Researcher: The target is the HTH deoR-type domain-containing protein from Bacteria, and the binder is a nanobody. Residues are numbered sequentially along each chain as shown.
Target sequence: MPQSNSLKIDSRRNKILEILYRDGQVRVSQLSELLGATVVTIRNDLNELEKRGYLERVQGGAKQSSKNYHNLFFERCKQENESLKKGIAIATANLIKDGETIFINSGTTTYFTAIQLKQHRNLNIVTNSIYCAMELGDVPAFRVKLLGGDINNQYLFLYGHDCLEQLKRYRADKTILSVSGISCSKTGITTYHPEEAAMDRLMMERSKQTIVVADSTKFGHEGFYHVSQLDNIDMLVTNSNVDKQAAAELDNYGVEVVLC
Starting nanobody, the first parent: QVQLQESGGGLVQAGGSLRLSCAKSGRKVRINAMGWFRQAPGKEREFVAAIYLFTGRTNYADSVKGRFTILRDKGMNTAYLQMNSLEPEDTAVYYCAAGSLDAEDYGEYKFWGQGTQVTVSS

Here is the predicted structure of the unmutated complex.
């Protein structure tokens, strides 16, 4: 389907929805300060989002609508930089060998990677992503384990104590991780949710090799929660138009960069 | 190359304390866990304690639970073994190890220190 202005929500309004889904409600004053926009601008954003059915206005803010609880956020994220993500997914799948055990976290780049993994035979997949499990669960030659636990309703990943206890019992040849940000000068790799970070760290710990999949727009960004320093990552798969200086700095941390 | 350097061993009276350090140096490589093992004269090397570096979770041999504490120093690739209430049977060469997915399995560790002597008298 072709994109149009009515189907596309700008960066600020997407951030509003992300915060709303995380917190259940938002205040105009909070959003104005956080996003660096006037209260008039924020009110207009909330009114437009309510008109489109994404939230319910309340006095001084908005709350998550039960009527529109359906997770539209993941589908929109799939469209952001889609061709870059698909290229990365193809390159990442070429790094995987038949018969391997693979941990896969939640994210749209890992989702596209899961699709490309269907080219392989006899993979053992352990994931906390509902989307990846749905995609791979009907592949006859694969064994797919979906880690069970609490569900993050924004990103549809499973997390929590039960997930972590299950994951401790597995080991993998490789972990494939989506991340929210990559920073050479500060925190390494980051994500939006602390429970996601805990799952990611344990996946890294329980595998022989960690492959981060991220398009170039993730460089220089810092998510809310630290996952790991860069020297704990073996490979990064990213698009070829990434800044060459940034790619060279990753090599200094021992990260092999695969450009696609 | 990754190198492990133990320090902090020595002679101590029963009931006393020692703190062992293990510093990782050399090439930056991915290390999932660090552990301490010990070998008393005439005995096999045995597991003492380990820490998983990504999550900070720890594991201890039953013989040292409650007396020993393994710690890590964030960002410095150093593990510590705080040994309290030492007993003569704790006398051994203590070895630091790194690079295993299963921290209790000494056969999986890729890197080993040369060991440091701990002697508990009386």
């Amino acid at each position: 389907m072709p994109q149009s202005n009515s189907l596309k929500i700008d960066s600020r309004r997407n951030k509003i929805l992300e915060i709303l889904y995380r917190d259940g409600q938002v205040r105009v004053s909070q959003l104005s300060e956080l996003l660096g926009a006037t209260v008039v601008t924020i009110r207009n954003d909330l009114n437009e989002l309510e008109k489109r059915g994404y939230l319910e206005r309340v006095q001084g803010g908005a709350k998550q609508s039960s009527k529109n609880y359906h997770n539209l956020f993941f589908e929109r994220c799939k469209q952001e930089n889609e061709s870059l993500k698909k290229g990365i997914a193809i390159a990442t799948a070429n790094l995987i060998k038949d018969g391997e055990t693979i941990f896969i976290n939640s994210g749209t780049t890992t989702y596209f990677t899961a699709i490309q993994l269907k080219q392989h035979r006899n993979l053992n997949i352990v994931t906390n992503s509902i989307y990846c499990a749905m995609e791979l669960g009907d592949v006859p030659a694969f064994r797919v384990k979906l880690l069970g636990g609490d569900i993050n309703n924004q990103y549809l990943f499973l997390y929590g104590h039960d997930c972590l206890e299950q994951l401790k019992r597995y080991r993998a040849d490789k972990t494939i991780l989506s991340v929210s940000g990559i920073s050479c000068s500060k925190t390494g790799i980051t994500t939006y949710h602390p429970e996601e970070a805990a799952m990611d760290r344990l996946m890294m710990e329980r595998s022989k090799q960690t492959i981060v999949v991220a398009d170039s727009t993730k460089f220089g960004h810092e998510g809310f929660y630290h996952v790991s320093q860069l020297d704990n990552i073996d490979m990064l798969v990213t698009n070829s138009n990434v800044d060459k200086q940034a790619a060279a700095e990753l090599d200094n941390y021992g990260v092999e960069v695969v450009l696609c | 190359q990754v190198q492990l350097q133990e320090s902090g061993g020595g002679l101590v009276q029963a009931g006393g304390s020692l703190r062992l350090s293990c510093a990782k140096s050399g090439r930056k490589v991915r290390i999932n866990a660090m552990g301490w093992f010990r070998q008393a004269p005439g005995k096999e090397r045995e597991f003492v304690a380990a820490i998983y570096l990504f999550t900070g979770r720890t594991n201890y041999a039953d013989s040292v639970k409650g007396r020993f504490t393994i710690l890590r120093d964030k960002g410095m690739n150093t593990a510590y073994l705080q040994m309290n209430s030492l007993e003569p049977e704790d006398t051994a060469v203590y070895y630091c190890a790194a690079g295993s997915l299963d921290a209790e399995d000494y056969g999986e560790y890729k890197f080993w220190g040369q060991g440091t002597q701990v002697t508990v008298s009386s």

Modeller: The structures are computed, and so is every effect reported here: each comes from a prediction model's score for the interface, and no experiment has confirmed any of them.

Researcher: The first design changes K to N at position 28, in the binder's CDR1. What happens?

Modeller: The calculation is indifferent, so the parent stays as it is. K28 lies against the target's D231 and forms a salt bridge with it. N28 gives that up, and its side chain hydrogen-bonds to the backbone of the target's Y253 instead. One polar contact replacing another may be why the balance hardly moves.

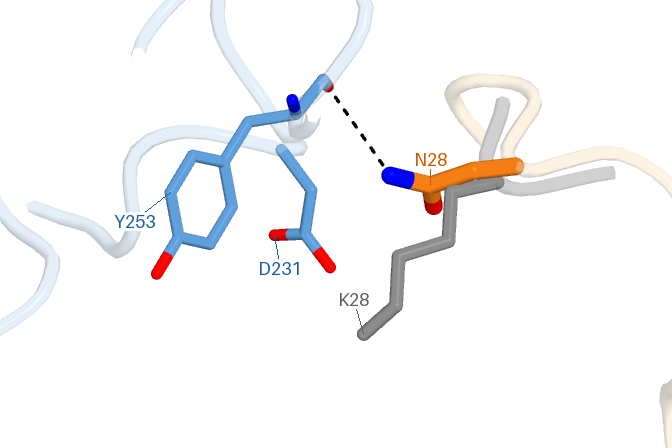
K to N at position 28 of the binder, with the old side chain in gray, the new one in orange, and target residues D231 and Y253 in blue. Throughout, dashed lines are the polar contacts of just the one model drawn; the discussion ignores those that don't recur across predictions.

Researcher: Next, on the same parent, L to G at position 53 in CDR2.

Modeller: This change is strongly disfavored by the calculation, and the parent keeps L53. The leucine has only marginal contact with the target's E205, so lost contacts do not explain the size of the drop. With G53 the model no longer settles on a reliable placement. Glycine makes a backbone more flexible, which might unsettle the loop, but the contacts cannot show that.

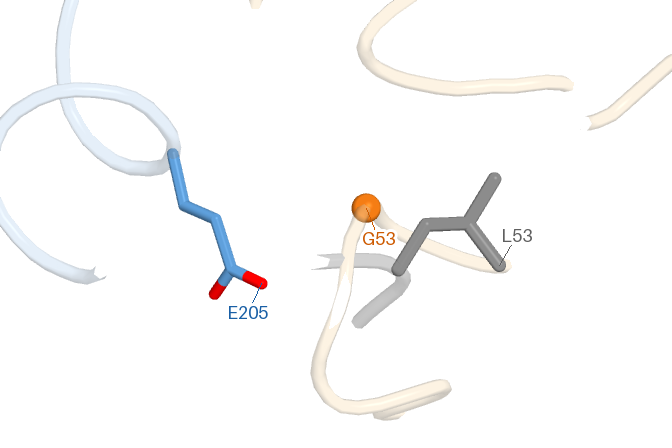
L to G at position 53 of the binder, near target residue E205.

Researcher: One position earlier in CDR2, Y to W at position 52?

Modeller: The modelled interaction gets weaker, so Y52 remains. In the parent, Y52 rests against the target's E205. W52 is aromatic too, yet the model finds no dependable placement for the variant. Tryptophan's greater bulk may be hard to fit here, though with no trusted contacts to compare, that is only a suggestion.

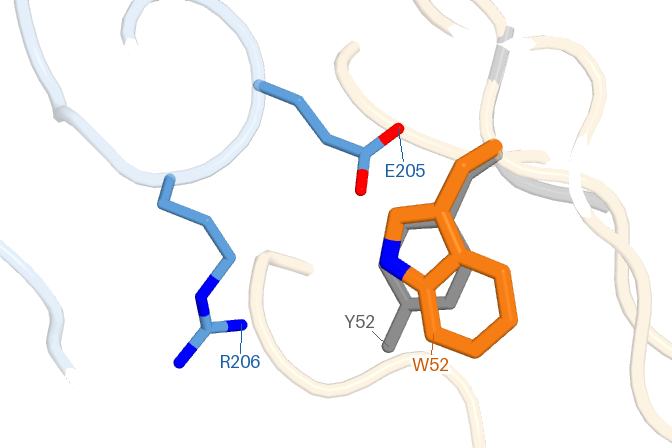
Y to W at position 52 of the binder, with target residues E205 and R206.

Researcher: Still in CDR2, F to L at position 54.

Modeller: This one is strongly favored by the calculation, and L54 goes into the parent. F54 sits against the target's M204, E205 and N232, whereas L54 touches R201 and M204. The smaller side chain probably suits this spot better: it keeps the greasy contact with M204 without placing an aromatic ring beside polar E205 and N232.

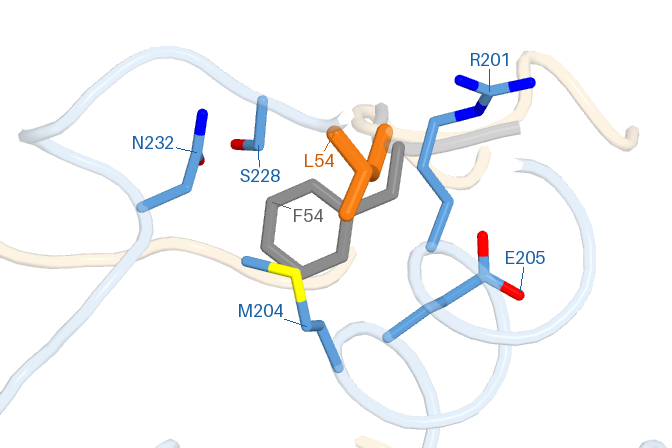
F to L at position 54 of the binder, with target residues R201, M204, E205, S228 and N232.

Researcher: Now two changes together on the new parent: N to H at position 32 in CDR1 and D to E at position 102 in CDR3.

Modeller: The predicted strength is about level, and neither change is carried forward. N32 hydrogen-bonds through its side chain to the backbone of the target's E205 and S207. H32 keeps the S207 bond and gains contact with E205 and K208. E102 preserves D102's salt bridges with the target's R171 and R206, as expected when the negative charge is kept. A few neighboring contacts disappear, including R30's bond to the S207 backbone. The pair does not reveal what either change does alone.

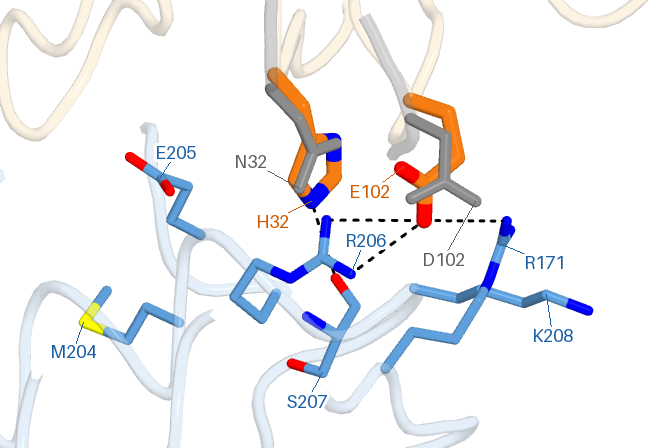
N to H at position 32 and D to E at position 102 of the binder, with target residues R171, M204, E205, R206, S207 and K208.

Researcher: Another pair: R to L at position 30 in CDR1, with D to W at position 102.

Modeller: The modelled interaction becomes much weaker, and both changes are dropped. In the parent, R30 hydrogen-bonds to the backbone of the target's M204 and S207, lies against N232 and forms a salt bridge with D234. D102 bridges R171 and R206. Neither replacement can carry those charges, which probably contributes, but the variant has no reliable pose and the two effects cannot be separated.

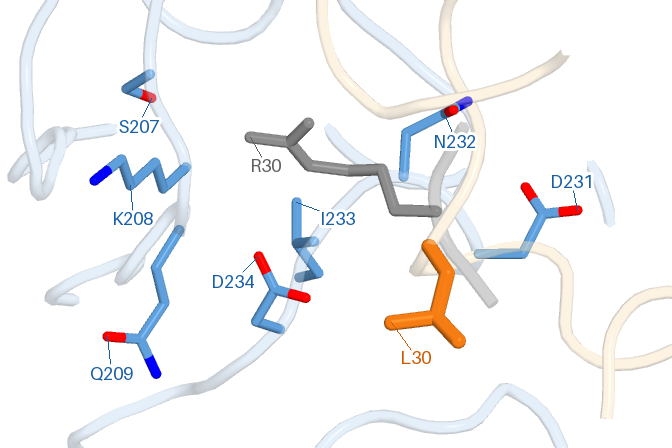
R to L at position 30 of the binder, the variant laid onto the parent's pose, with target residues S207, K208, Q209, D231, N232, I233 and D234.

Researcher: What about L to I at position 101 in CDR3, on its own?

Modeller: It makes no real difference, and the parent keeps L101. Both side chains sit against the target's R171, R206, S207 and K208, and in both cases the binder's own backbone at 101 hydrogen-bonds to R206. Leucine and isoleucine are equally greasy and similar in size, which fits the level result.

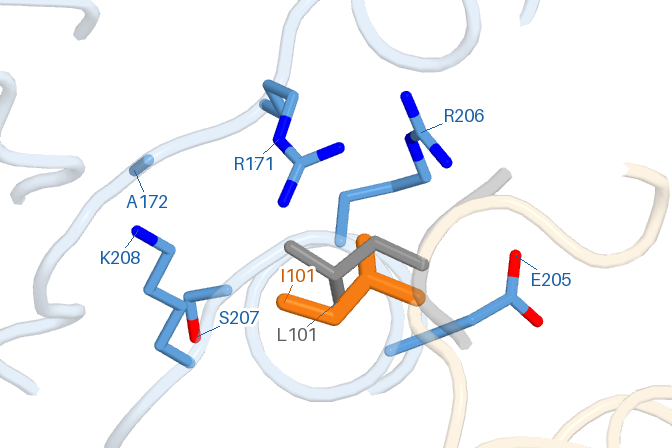
L to I at position 101 of the binder, with target residues R171, A172, E205, R206, S207 and K208.

Researcher: N to H at position 32 returns, this time with A to V at position 103 in CDR3.

Modeller: The pair is favored by the calculation, and H32 and V103 both enter the parent. H32 keeps the side-chain bond to the S207 backbone and adds contact with the target's E205, while giving up N32's bond to the E205 backbone. Position 103 has no steady target contact before or after. The contacts therefore don't settle the source of the gain, and the credit stays with the pair.

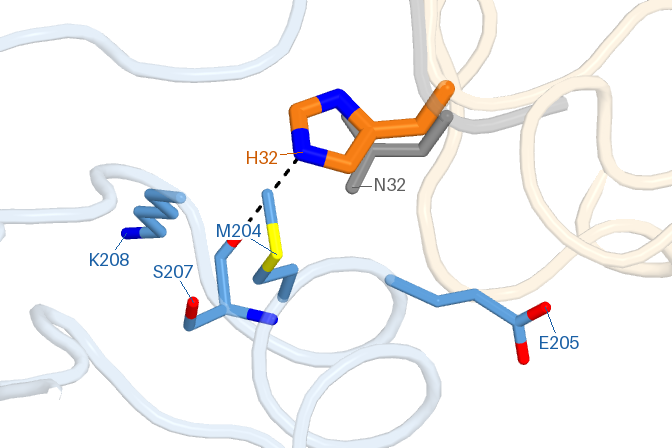
N to H at position 32 of the binder, with target residues M204, E205, S207 and K208.

Researcher: On that parent, Y to R at position 52 and T to L at position 55, both in CDR2.

Modeller: The calculation strongly disfavors this design, and the parent is unchanged. T55 touches the target's R201 and E205 and hydrogen-bonds to E205. L55 has more packing, adding L202, but cannot make that side-chain bond. R52 still rests against E205, yet it also brings a positive charge close to the target's R206. Either loss could matter, and this pair does not separate them.

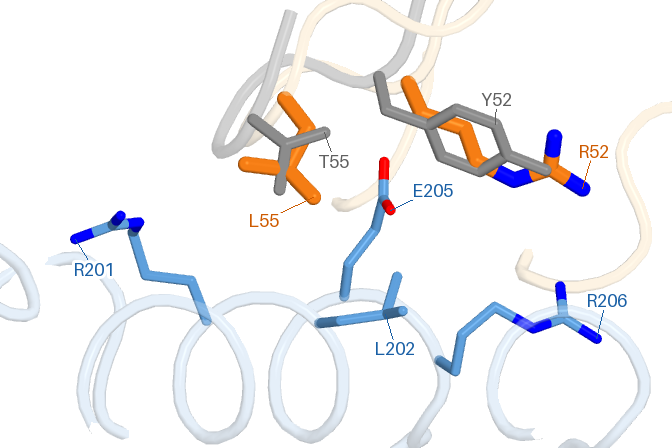
Y to R at position 52 and T to L at position 55 of the binder, with target residues R201, L202, E205 and R206.

Researcher: Back to CDR3, with S to G at position 100 and L to I at position 101.

Modeller: The modelled interaction gets stronger, so G100 and I101 join the parent. The contacts hardly explain it. Position 100 has no steady contact with the target in either version, and I101 repeats L101's packing and backbone bond. L to I alone made no difference on an earlier parent, so S to G may contribute, but it has not been tried by itself.

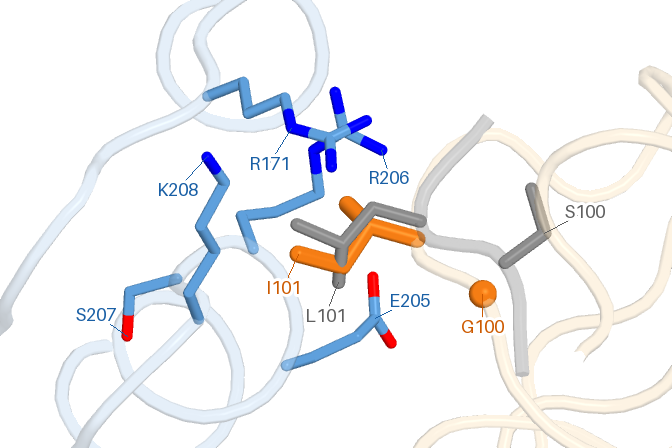
S to G at position 100 and L to I at position 101 of the binder, with target residues R171, E205, R206, S207 and K208.

Researcher: Then two reversals at once: H to N at position 32 and I to L at position 101, keeping V103 and G100.

Modeller: The predicted interaction weakens, and the parent retains H32 and I101. N32 regains its bond to the backbone of the target's E205 but loses the histidine's packing on E205 and K208. L101 loses contact with K208 while its backbone bond to R206 persists. Less packing may account for the drop, though the two reversals remain entangled.

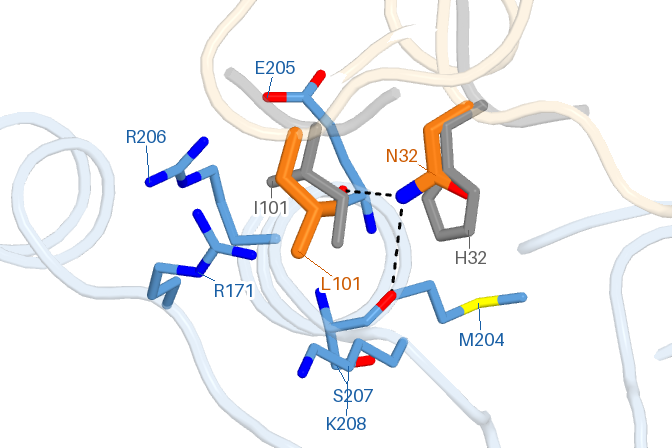
H to N at position 32 and I to L at position 101 of the binder, with target residues R171, M204, E205, R206, S207 and K208.

Researcher: Two more in CDR2: T to G at position 55 and R to Y at position 57.

Modeller: Much weaker, by the model's reckoning, and both are left out. G55 has no side chain to hydrogen-bond to the target's E205, although its backbone now does so. R57 forms a salt bridge with E205 and lies against K168 and L202, despite having the like charges of K168 and R206 nearby. Y57 keeps only the K168 contact. Losing the charge pairing with E205 is a plausible part of the cost, but the shares are unknown.

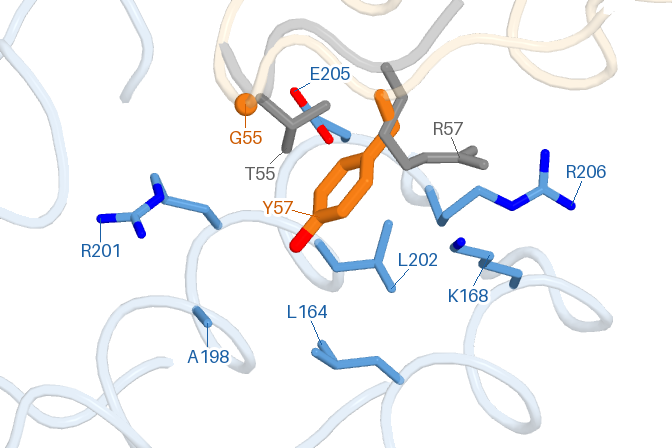
T to G at position 55 and R to Y at position 57 of the binder, with target residues L164, K168, A198, R201, L202, E205 and R206.

Researcher: And T to I at position 55 alone?

Modeller: That single change is also strongly disfavored, so T55 stays. I55 still touches the target's R201 and E205 and even adds L202, but the hydrogen bond to E205 is gone. Extra greasy contact apparently does not make up for the missing hydroxyl.

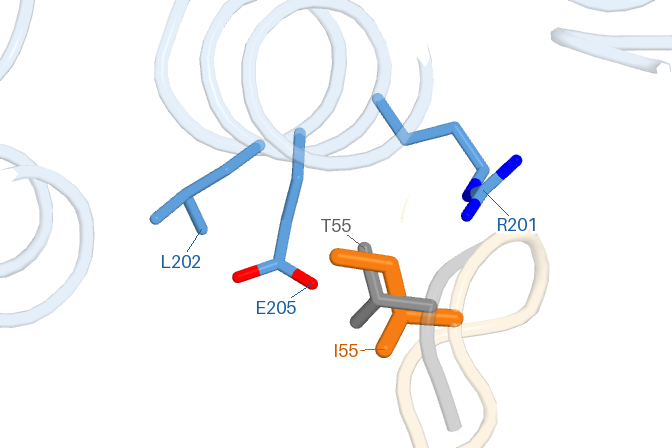
T to I at position 55 of the binder, with target residues R201, L202 and E205.

Researcher: D to H at position 102, also alone?

Modeller: The modelled interaction falls sharply, and D102 is kept. Its salt bridges with the target's R171 and R206 give way to a hydrogen bond and packing on R171 only. The backbone bond from I101 to R206 goes too. Histidine lacks aspartate's negative charge, a likely reason it is a poor partner for two arginines.

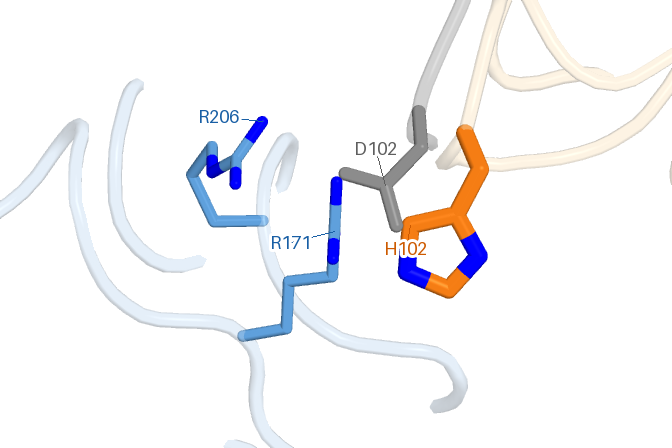
D to H at position 102 of the binder, with target residues R171 and R206.

Researcher: Next, R to D at position 30 together with Y to R at position 52.

Modeller: Strongly disfavored, and the parent does not move. R30 bonds to the backbone of the target's M204 and N232 and pairs with D234; D30 would set a negative charge where that acidic partner sits. Y52's contact with E205 is also lost from view, since the model gives no trustworthy pose. Charge reversal at 30 probably hurts, but this pair cannot isolate it.

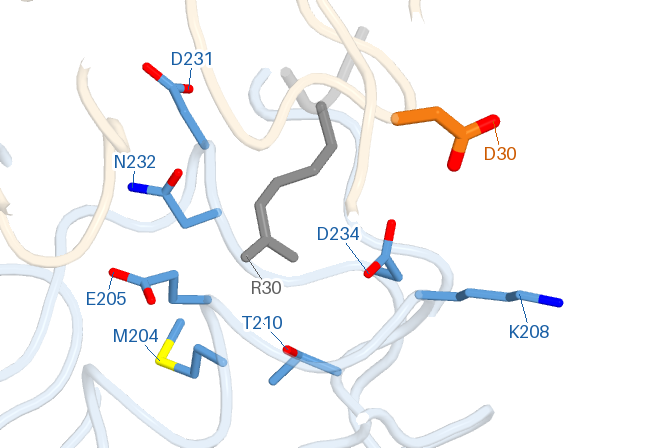
R to D at position 30 of the binder, the variant laid onto the parent's pose, with target residues M204, E205, K208, T210, D231, N232 and D234.

Researcher: Does R to A at position 30, by itself, tell us more?

Modeller: It does: this change alone makes the modelled interaction much weaker, and R30 stays. A30 still touches the target's N232, but the backbone hydrogen bonds and the salt bridge with D234 vanish. Alanine is too short and uncharged to replace them, which likely explains the loss.

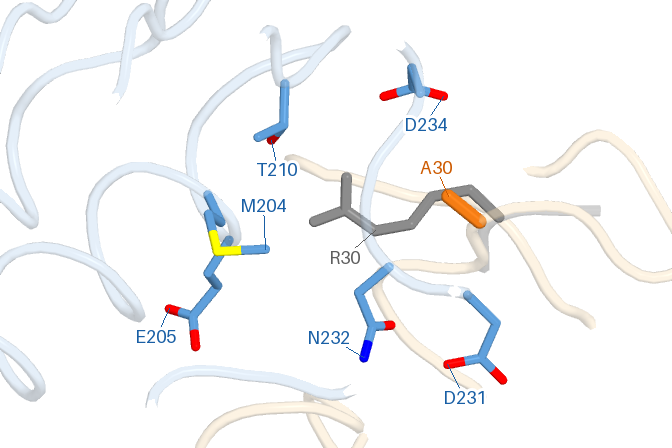
R to A at position 30 of the binder, with target residues M204, E205, T210, D231, N232 and D234.

Researcher: And R to L at position 57?

Modeller: The calculation disfavors it, though less severely, and R57 remains. L57 keeps contact with the target's K168 but loses L202 and the salt bridge with E205. New backbone hydrogen bonds to E205 from L54 and T55 don't restore the balance. The missing charge pairing is the likeliest reason.

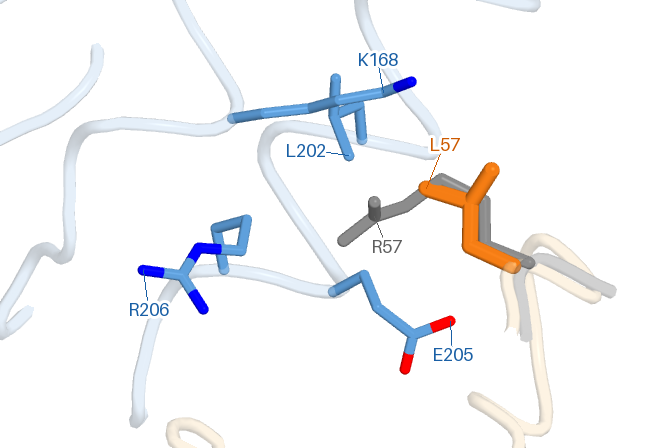
R to L at position 57 of the binder, with target residues K168, L202, E205 and R206.

Researcher: Which design is the overall best, then?

Modeller: The current parent, carrying L54, H32, V103, G100 and I101. Its predicted interaction is far stronger than the starting nanobody's, and its modelled interface is confident.
Best design: QVQLQESGGGLVQAGGSLRLSCAKSGRKVRIHAMGWFRQAPGKEREFVAAIYLLTGRTNYADSVKGRFTILRDKGMNTAYLQMNSLEPEDTAVYYCAAGGIDVEDYGEYKFWGQGTQVTVSS

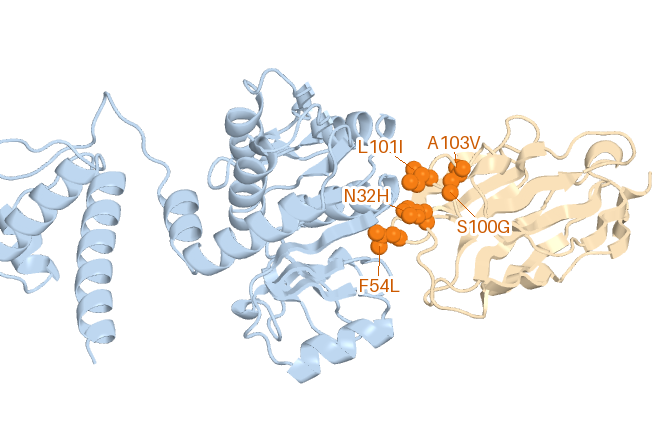
The whole complex, with the target in pale blue, the binder in pale orange, and the side chains that differ from the start as orange spheres.

Researcher: What does this target want from a binder?

Modeller: The predictions favor charge and hydrogen bonding at a few positions, with modest greasy contacts between them. Keep arginine at 30, for D234 and the nearby backbone, and a negative charge at 102, facing R171 and R206. Glutamate at 102 was tolerated alongside another change. Keep threonine at 55 for its bond to E205, since greasy replacements or glycine fare badly there, and arginine at 57 to pair with E205.

Leucine is preferred over phenylalanine at 54, and tyrosine is the safest choice at 52. Leucine at 53 is worth keeping, though its contacts don't say why. At 101, leucine and isoleucine both fit. Histidine at 32 and the changes at 100 and 103 come with gains only in combination, so their separate worth is open. Above all, avoid removing the charges at 30 and 102, or trading the hydrogen bond at 55 for more packing.